The target is a quercetin dioxygenase-like cupin family protein from Granulicella arctica.

Target sequence: MTVTFLQSRHETNGCLDAFEVTLPPHVGSLVPRFHRDYEETVLGIDGITTWTVEGRQIQVCPGEQLVIPPGALHAFINLHEQAARVLCIHTPGIIGPEYFDELALVMEADGPTDYAAVGAVMARYGIIPATF

Starting minibinder: MSRLEELKKKLVEKFRKFGEENKEAKKKDDDKDDPDRRGGFTKEEIEEIIELYLEIQEERKKQ

Predicted structure:
């Protein structure tokens, strides 16, 4: 999974984060989560991503949008054999590139995934996992 | 200001303007669970945002 920032809370004085996510086939979220302090708008660019939002399964095709309000439990995955791309916009900008940088450090550590450390990073940025 | 920075600024302005207008109009749509009844961008606005995104990506390839 690749994340590329277009604009962040740093450039917009906290107004938003805007970033591209590229999902290889069969890649998705580690665990269901909700966002405490911001709304996420997802715009489909290429391929199809499959989302679960509050128990409902929703596909985001190119040119479509999905809005995930604060507190809505959600997960995502690319179930198809081609890479998918989405544009994610967070309003306000809470997580910034720092969230993804910290998460990458935990995920790049040798050995089994340290899910406690993953959860700690998520919680610092107001991303609340459903399970630990 | 570079062309890339101008394009990024335009993207931000679209989301800022939309956020203000949508707060006032949100009452009209009560099918929240339907993905086709999405949060407030019109199809035309989504197309404009995606075109801006694509222009930004093309400009990045030049950098």
């Amino acid at each position: 999974m690749t994340v590329t920032f277009l604009q962040s809370r740093h450039e917009t004085n906290g107004c938003l984060d805007a970033f591209e996510v590229t999902l290889p086939p069969h890649v998705g979220s580690l665990v269901p989560r909700f966002h405490r302090d911001y709304e996420e708008t997802v715009l489909g660019i290429d391929g199809i991503t499959t989302w679960t939002v509050e128990g409902r399964q929703i596909q985001v095709c190119p040119g479509e949008q999905l809005v995930i309000p604060p507190g809505a439990l959600h997960a995502f995955i690319n179930l198809h054999e081609q890479a998918a791309r989405v544009l994610c916009i967070h309003t306000p900008g809470i997580i910034g590139p720092e969230y993804f940088d910290e998460l990458a450090l935990v995920m790049e550590a040798d050995g089994p995934t340290d899910y406690a450390a993953v959860g700690a990073v998520m919680a610092r940025y107001g991303i609340i996992p459903a399970t630990f | 200001m570079s062309r890339l920075e101008e394009l990024k600024k335009k993207l931000v302005e679209k989301f800022r303007k939309f956020g203000e207008e949508n707060k006032e109009a949100k009452k009209k749509d009560d099918d929240k669970d339907d993905p086709d009844r999405r949060g407030g961008f019109t199809k035309e606005e989504i197309e404009e945002i995606i075109e801006l995104y694509l222009e930004i990506q093309e400009e990045r390839k030049k950098q």

All structures and outcomes here are computed, and none has experimental confirmation.

## Mutant 1: V12M/G39N

Binder V12 rests against target Q7 and T12, and loop residue G39 grazes target V67. The variant is predicted to bind less strongly than the parent, the starting design. It cannot be placed reliably, so either larger side chain could be responsible.

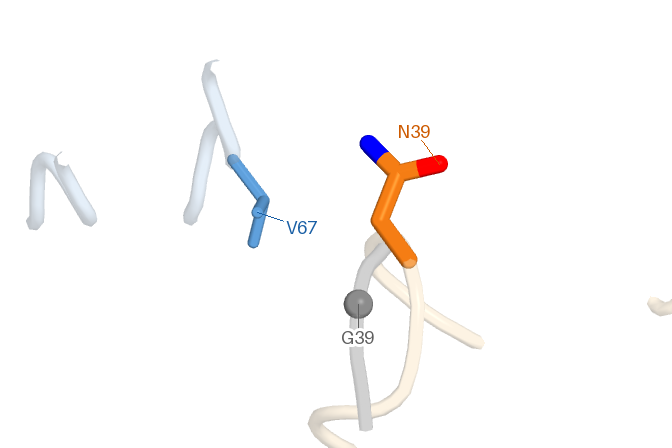
G39N near target V67, overlaid on the parent's pose, with the old residue gray, the new orange and the target blue. The close-ups each come from a single predicted structure, whose polar contacts are dashed; the description keeps to bonds found in a majority of the models.

## Mutant 2: P35M/R38H/I46Q

In the binder's loop, P35 brushes target R56 and R38 has no steady partner, while I46 in helix 2 lies against target Q65. Predicted affinity sinks below the parent's. The pose is uncertain, though a polar glutamine may suit that packing site poorly.

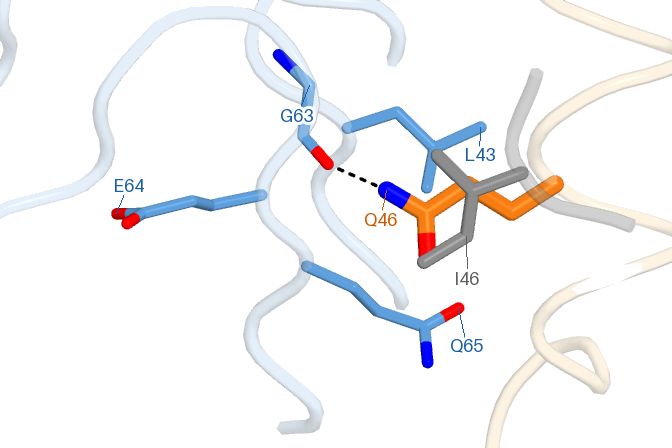
I46Q with target L43, G63, E64 and Q65.

## Mutant 3: D34M

Binder loop residue D34 makes no lasting target contact. The edit leaves the modelled interaction about the same. Methionine finds no partner either, which probably explains the indifference, and the parent stays.

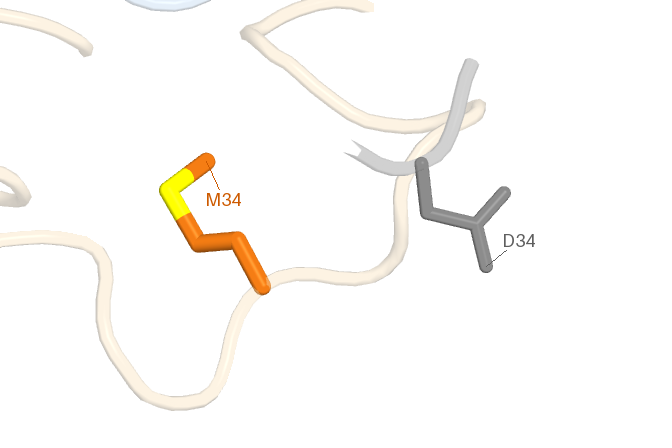
D34M, with the parent overlaid on the new pose and no target residue close enough to draw.

## Mutant 4: F41G/I50M/Y53F

Binder F41 hydrogen-bonds through its backbone to target Q65, and I50 touches target I45 and G63. Binder Y53 sits against target L6, E20, I45 and L87 and hydrogen-bonds to E20 and R85. Predicted binding diminishes, and no reliable pose emerges. Losing the tyrosine hydroxyl is a plausible cause, but so are the other edits.

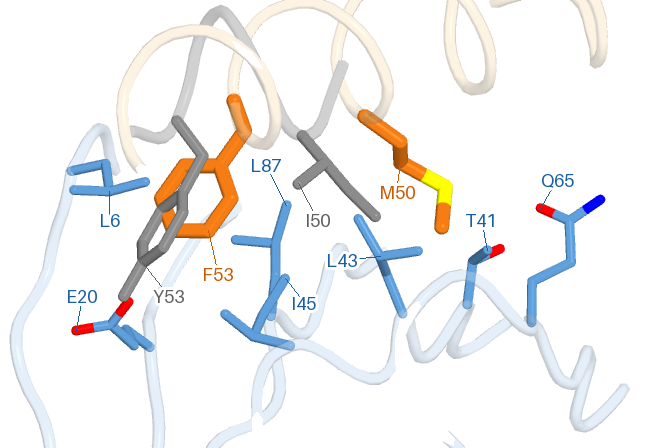
Y53F and I50M with target L6, E20, T41, L43, I45, Q65 and L87.

## Mutant 5: F15L

Binder F15, in helix 1, nestles against target L16 and I89. Modelled engagement intensifies, and this mutant becomes the parent. Leucine keeps the same partners, so a smaller, branched side chain may simply fit this hydrophobic patch better than a flat ring.

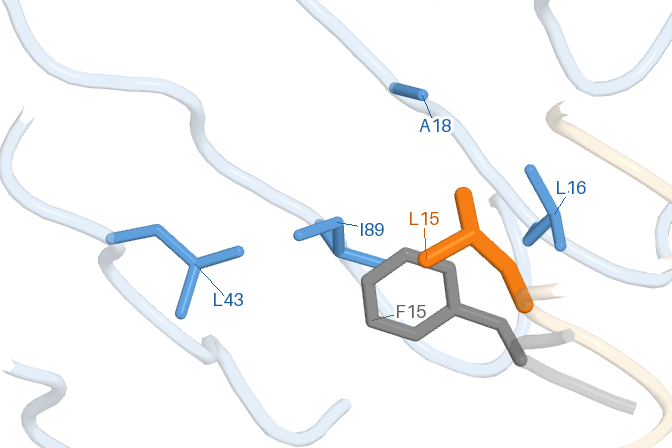
F15L with target L16, A18, L43 and I89.

## Mutant 6: Y53H

In this parent, binder Y53 touches target L6, E20 and I45 and hydrogen-bonds to E20. The variant's predicted binding falls far short of the parent's, and its placement is uncertain. Histidine is shorter and more polar, and probably cannot both cover the hydrophobic strand residues and reach the glutamate.

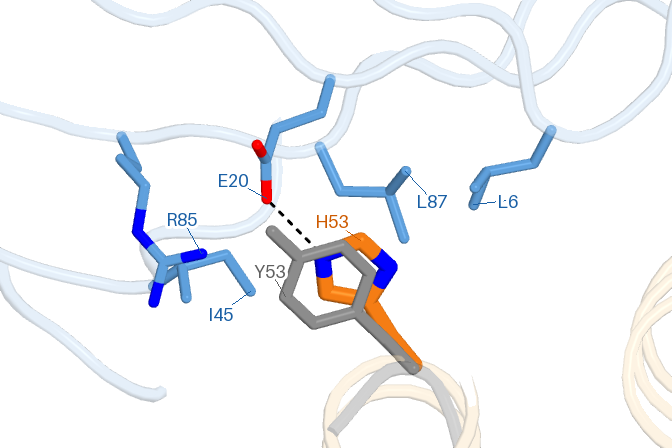
Y53H with target L6, E20, I45, R85 and L87.

## Mutant 7: P35D/F41L

Binder P35 has no steady partner, while F41 contacts target T41 and bonds through its backbone to Q65. The variant is predicted to bind less strongly than the parent. Binder L41 keeps that bond but leans on target L43 instead, D35 stays free, and Y53 gains a hydrogen bond to target R85. These contacts do not explain the decline.

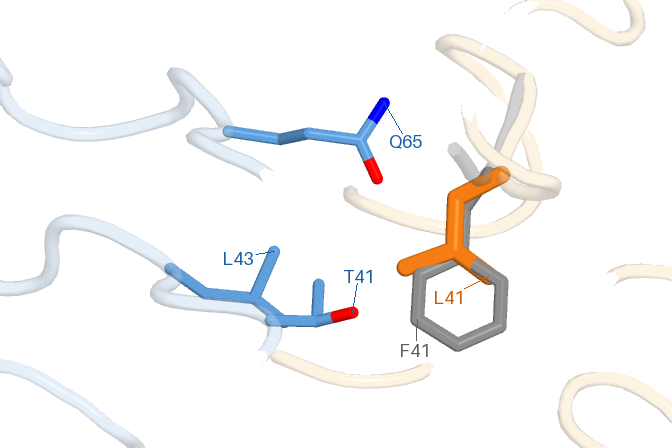
F41L with target T41, L43 and Q65.

## Mutant 8: K26R/K32A

Neither binder lysine, K26 in helix 1 or K32 in the loop, holds a target contact. Predicted affinity stays about level, and the parent is retained. Binder R26 forms a salt bridge with target E39, while A32 remains free. An exposed ion pair may gain little over contact with water.

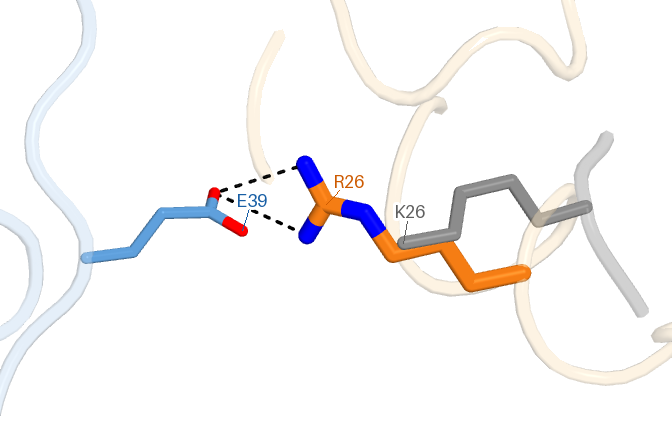
K26R with target E39.

## Mutant 9: K26R/D34M/P35D

Of these binder residues, only D34 reaches the target, grazing R56. The edits leave the computed interaction essentially alone and are not kept. Binder R26 skims target E39, and M34 and D35 skim R56, probably too lightly to matter. Elsewhere, binder K8 meets target L6 and Y53 bonds to target R85.

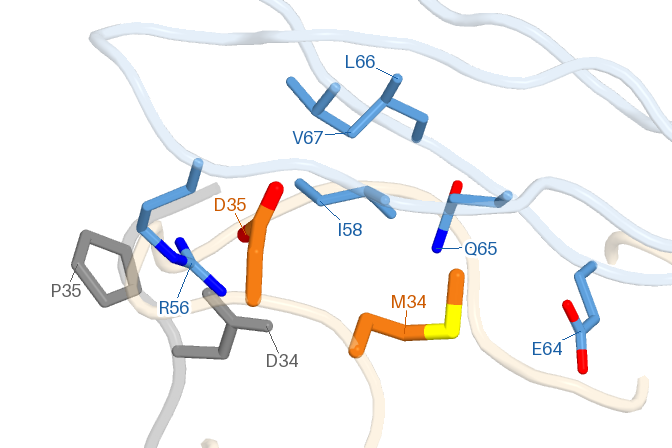
D34M and P35D with target R56, I58, E64, Q65, L66 and V67, the parent overlaid on the new pose.

## Mutant 10: D36L/I49K

Binder D36 lies against target V53 and I58, with a backbone-to-backbone hydrogen bond to V67, and I49 in helix 2 covers target L43. Predicted binding diminishes sharply, leaving no dependable pose. Burying a lysine charge against leucine is a likely cost, although D36L may contribute.

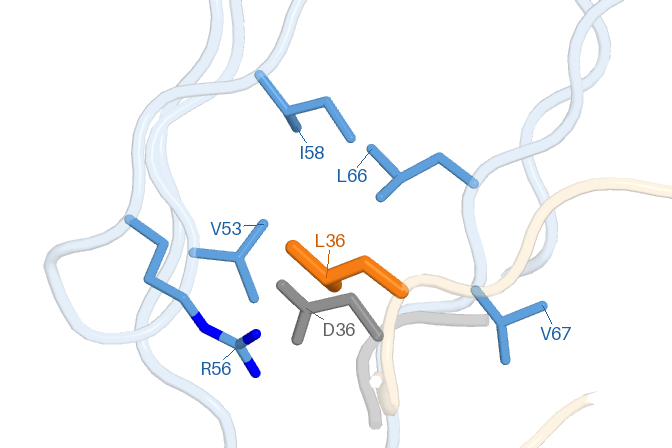
D36L with target V53, R56, I58, L66 and V67.

## Mutant 11: V12D/N22A/I46V

Binder V12 touches target Q7, T12 and L16, N22 has no steady partner, and I46 touches target L43 and Q65. Modelled engagement strengthens, making this the parent.

The pose shifts. Binder D12 retains only target Q7, A22 meets T91, and V46 keeps its partners. Binder R16 gains target T12 and F18 gains I89 and T91, while binder K8, L11 and L15 lose target Q7, L6 and I89, respectively. Helix 1 seems to settle better toward T91, but no single edit can be credited.

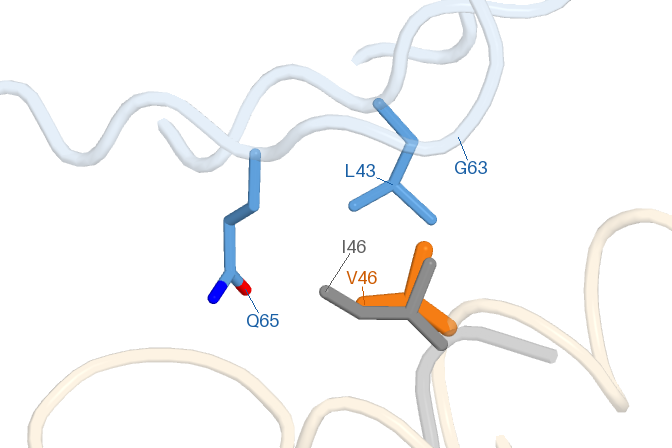
I46V with target L43, G63 and Q65.

## Mutant 12: K26R/E51R

Binder K26 now brushes target D37, and E51 in helix 2 has no stable contact. The variant outperforms the parent in predicted binding and replaces it. Binder R26 lies against target P92, while R51 remains free. The new pose may suit arginine better than mutant 8's did, or the added positive charge may favor this acidic target.

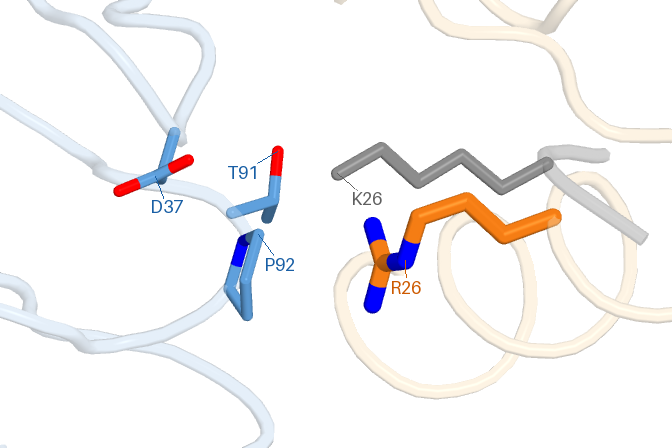
K26R with target D37, T91 and P92.

## Mutant 13: G19L/G40L/I50L

Binder G19 in helix 1 grazes target C15, L16 and T91, and loop G40 grazes target E39, T41, Q65 and V67. Binder I50 contacts target I45 and G63. The variant is predicted to bind less strongly than the parent.

Binder L19 meets target T91, L40 meets T41 and bonds through its backbone to Q65, and L50 moves to L43. Despite some gains elsewhere in helix 1, binder F18 loses target I89 and T91. Bulk in place of glycine may prop the helix away.

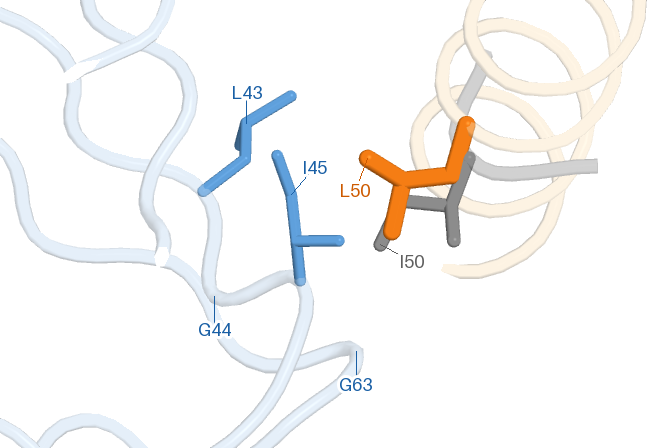
I50L with target L43, G44, I45 and G63.

## Mutant 14: D12L/L15A/R16K

Binder D12 touches target Q7 and L15 touches target L16, while R16 rests on target T12 and hydrogen-bonds to the backbone of E11. Predicted affinity sinks far below the parent's.

The pose shifts, with binder L12 on target T12 and L16, A15 hardly reaching L16, and K16 on C15 without the backbone bond. Binder F18 and A22 lose their contacts around target T91. New links from binder K8 to target Q7 and R26 to target E39 apparently cannot compensate for a poorly seated helix.

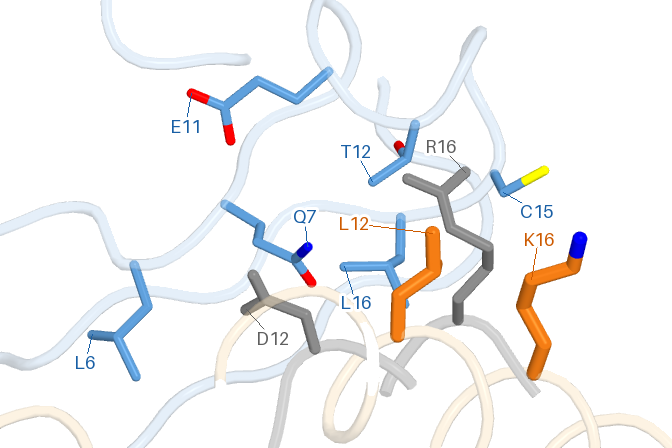
D12L and R16K with target L6, Q7, E11, T12, C15 and L16.

## Mutant 15: D34M

Binder D34 has no steady partner in this parent either. The edit leaves the predicted interaction much as it is and is not kept. M34 stays free, but binder P35 gains target D37, Y38 and P70 as R26 loses P92, perhaps an even trade.

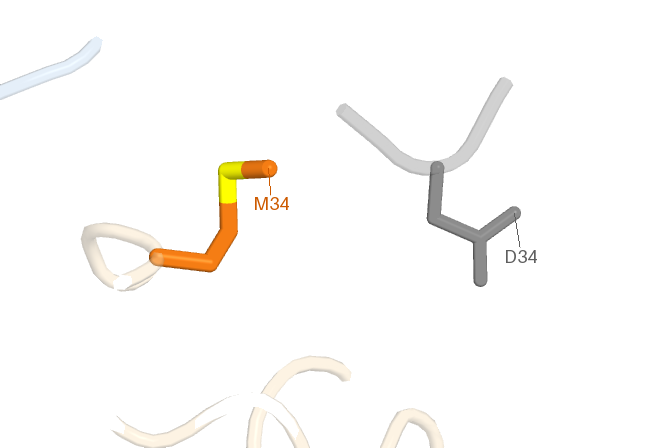
D34M, the parent overlaid on the new pose, with no target residue within drawing range.

## Mutant 16: E20K/R26V

In helix 1, binder E20 skims target C15 and R26 lies against target P92. Modelled binding drops steeply. Neither new residue holds a contact, although binder D12 gains a hydrogen bond to target Q7. Losing P92 was tolerated in mutant 15, so the contacts do not explain a drop this large.

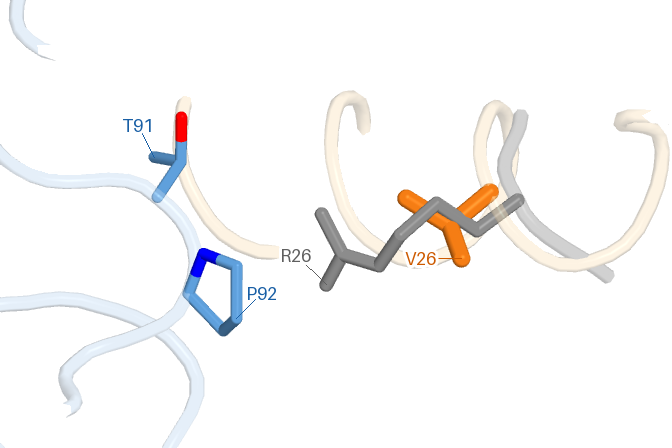
R26V with target T91 and P92.

## Mutant 17: D36G

Binder D36 has no lasting contact in the current pose. Predicted engagement persists nearly unchanged, and the parent stays. Glycine only grazes target T91, suggesting that this side chain contributes little here.

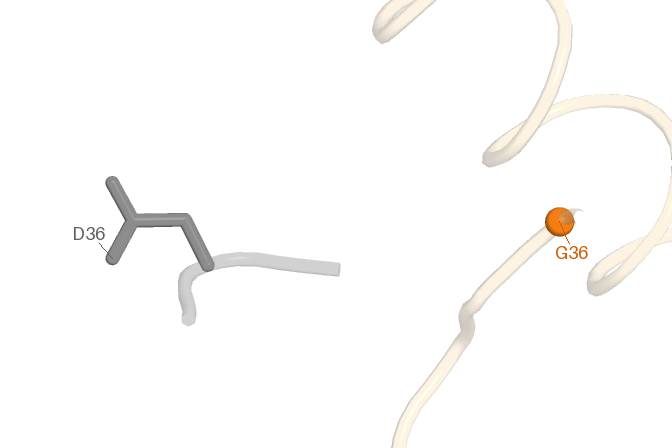
D36G, with the parent overlaid on the new pose and no target residue near enough to show.

## Mutant 18: D34M/F41L

Binder D34 is free, while F41 contacts target T41, L43, Q65 and I89 and bonds through its backbone to Q65. The variant's predicted binding surpasses the parent's, and both edits are kept.

M34 stays free, and binder L41 retains target L43 and the backbone bond. Binder L15 gains target A18 and I89, R16 gains C15, and R26 loses P92. Since D34M alone was neutral, F41L probably matters, perhaps by making room for L15. It accompanied a decline in mutant 7, so any benefit seems to depend on context.

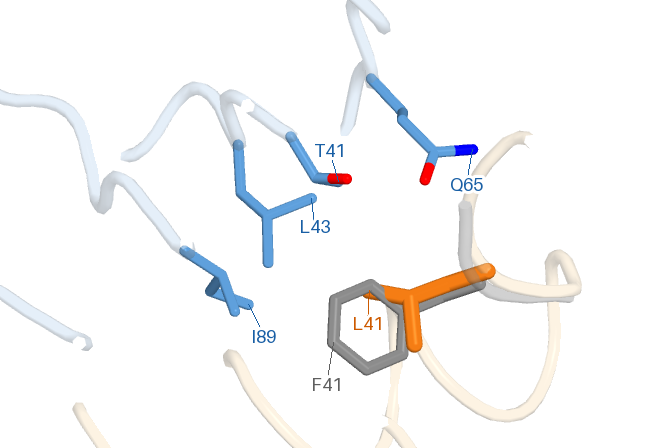
F41L with target T41, L43, Q65 and I89.

## What the predictions favor

The best design is mutant 18, carrying V12D/F15L/N22A/K26R/D34M/F41L/I46V/E51R. It is predicted to bind far better than the start, with a confidently modelled interface.

Final sequence: MSRLEELKKKLDEKLRKFGEEAKEARKKDDDKDMPDRRGGLTKEEVEEIIRLYLEIQEERKKQ

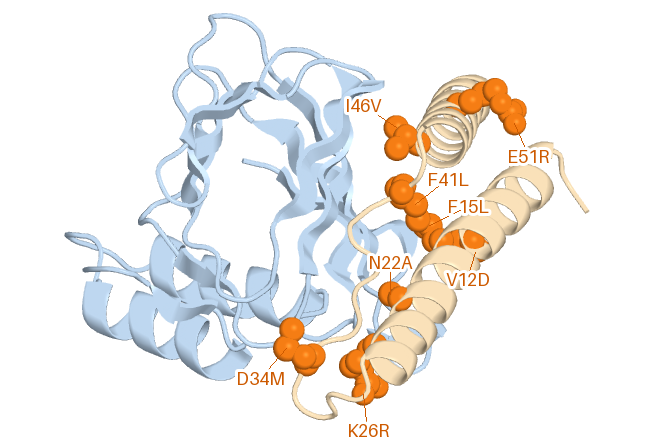
The final complex, with the target pale blue, the binder pale orange and the changed side chains as orange spheres.

The predictions favor compact hydrophobic side chains over the target's strands. In helix 1, binder L15 covers target L16, A18 and I89, while F18 and the small A22 sit by T91. At the edge, binder D12 touches target Q7 and R16 bonds to the backbone of target E11. Binder L41, V46, I49 and I50 cluster around target L43. Position 53 favors tyrosine, whose ring lies among target L6, I45 and L87 and which hydrogen-bonds to target E20 and R85.

The binder's loop supplies backbone hydrogen bonds, from D36 to target T91, R38 and G39 to target E39, and L41 to target Q65. Side-chain changes at 32 and 34 appear to matter little.

The clearest thing to avoid is histidine at binder position 53. Polar or charged residues at 46 and 49, alanine at 15, lysine at 16, bulk at glycines 19, 39 and 40, and E20K/R26V also accompany weaker predicted binding, though none of those edits was tested alone.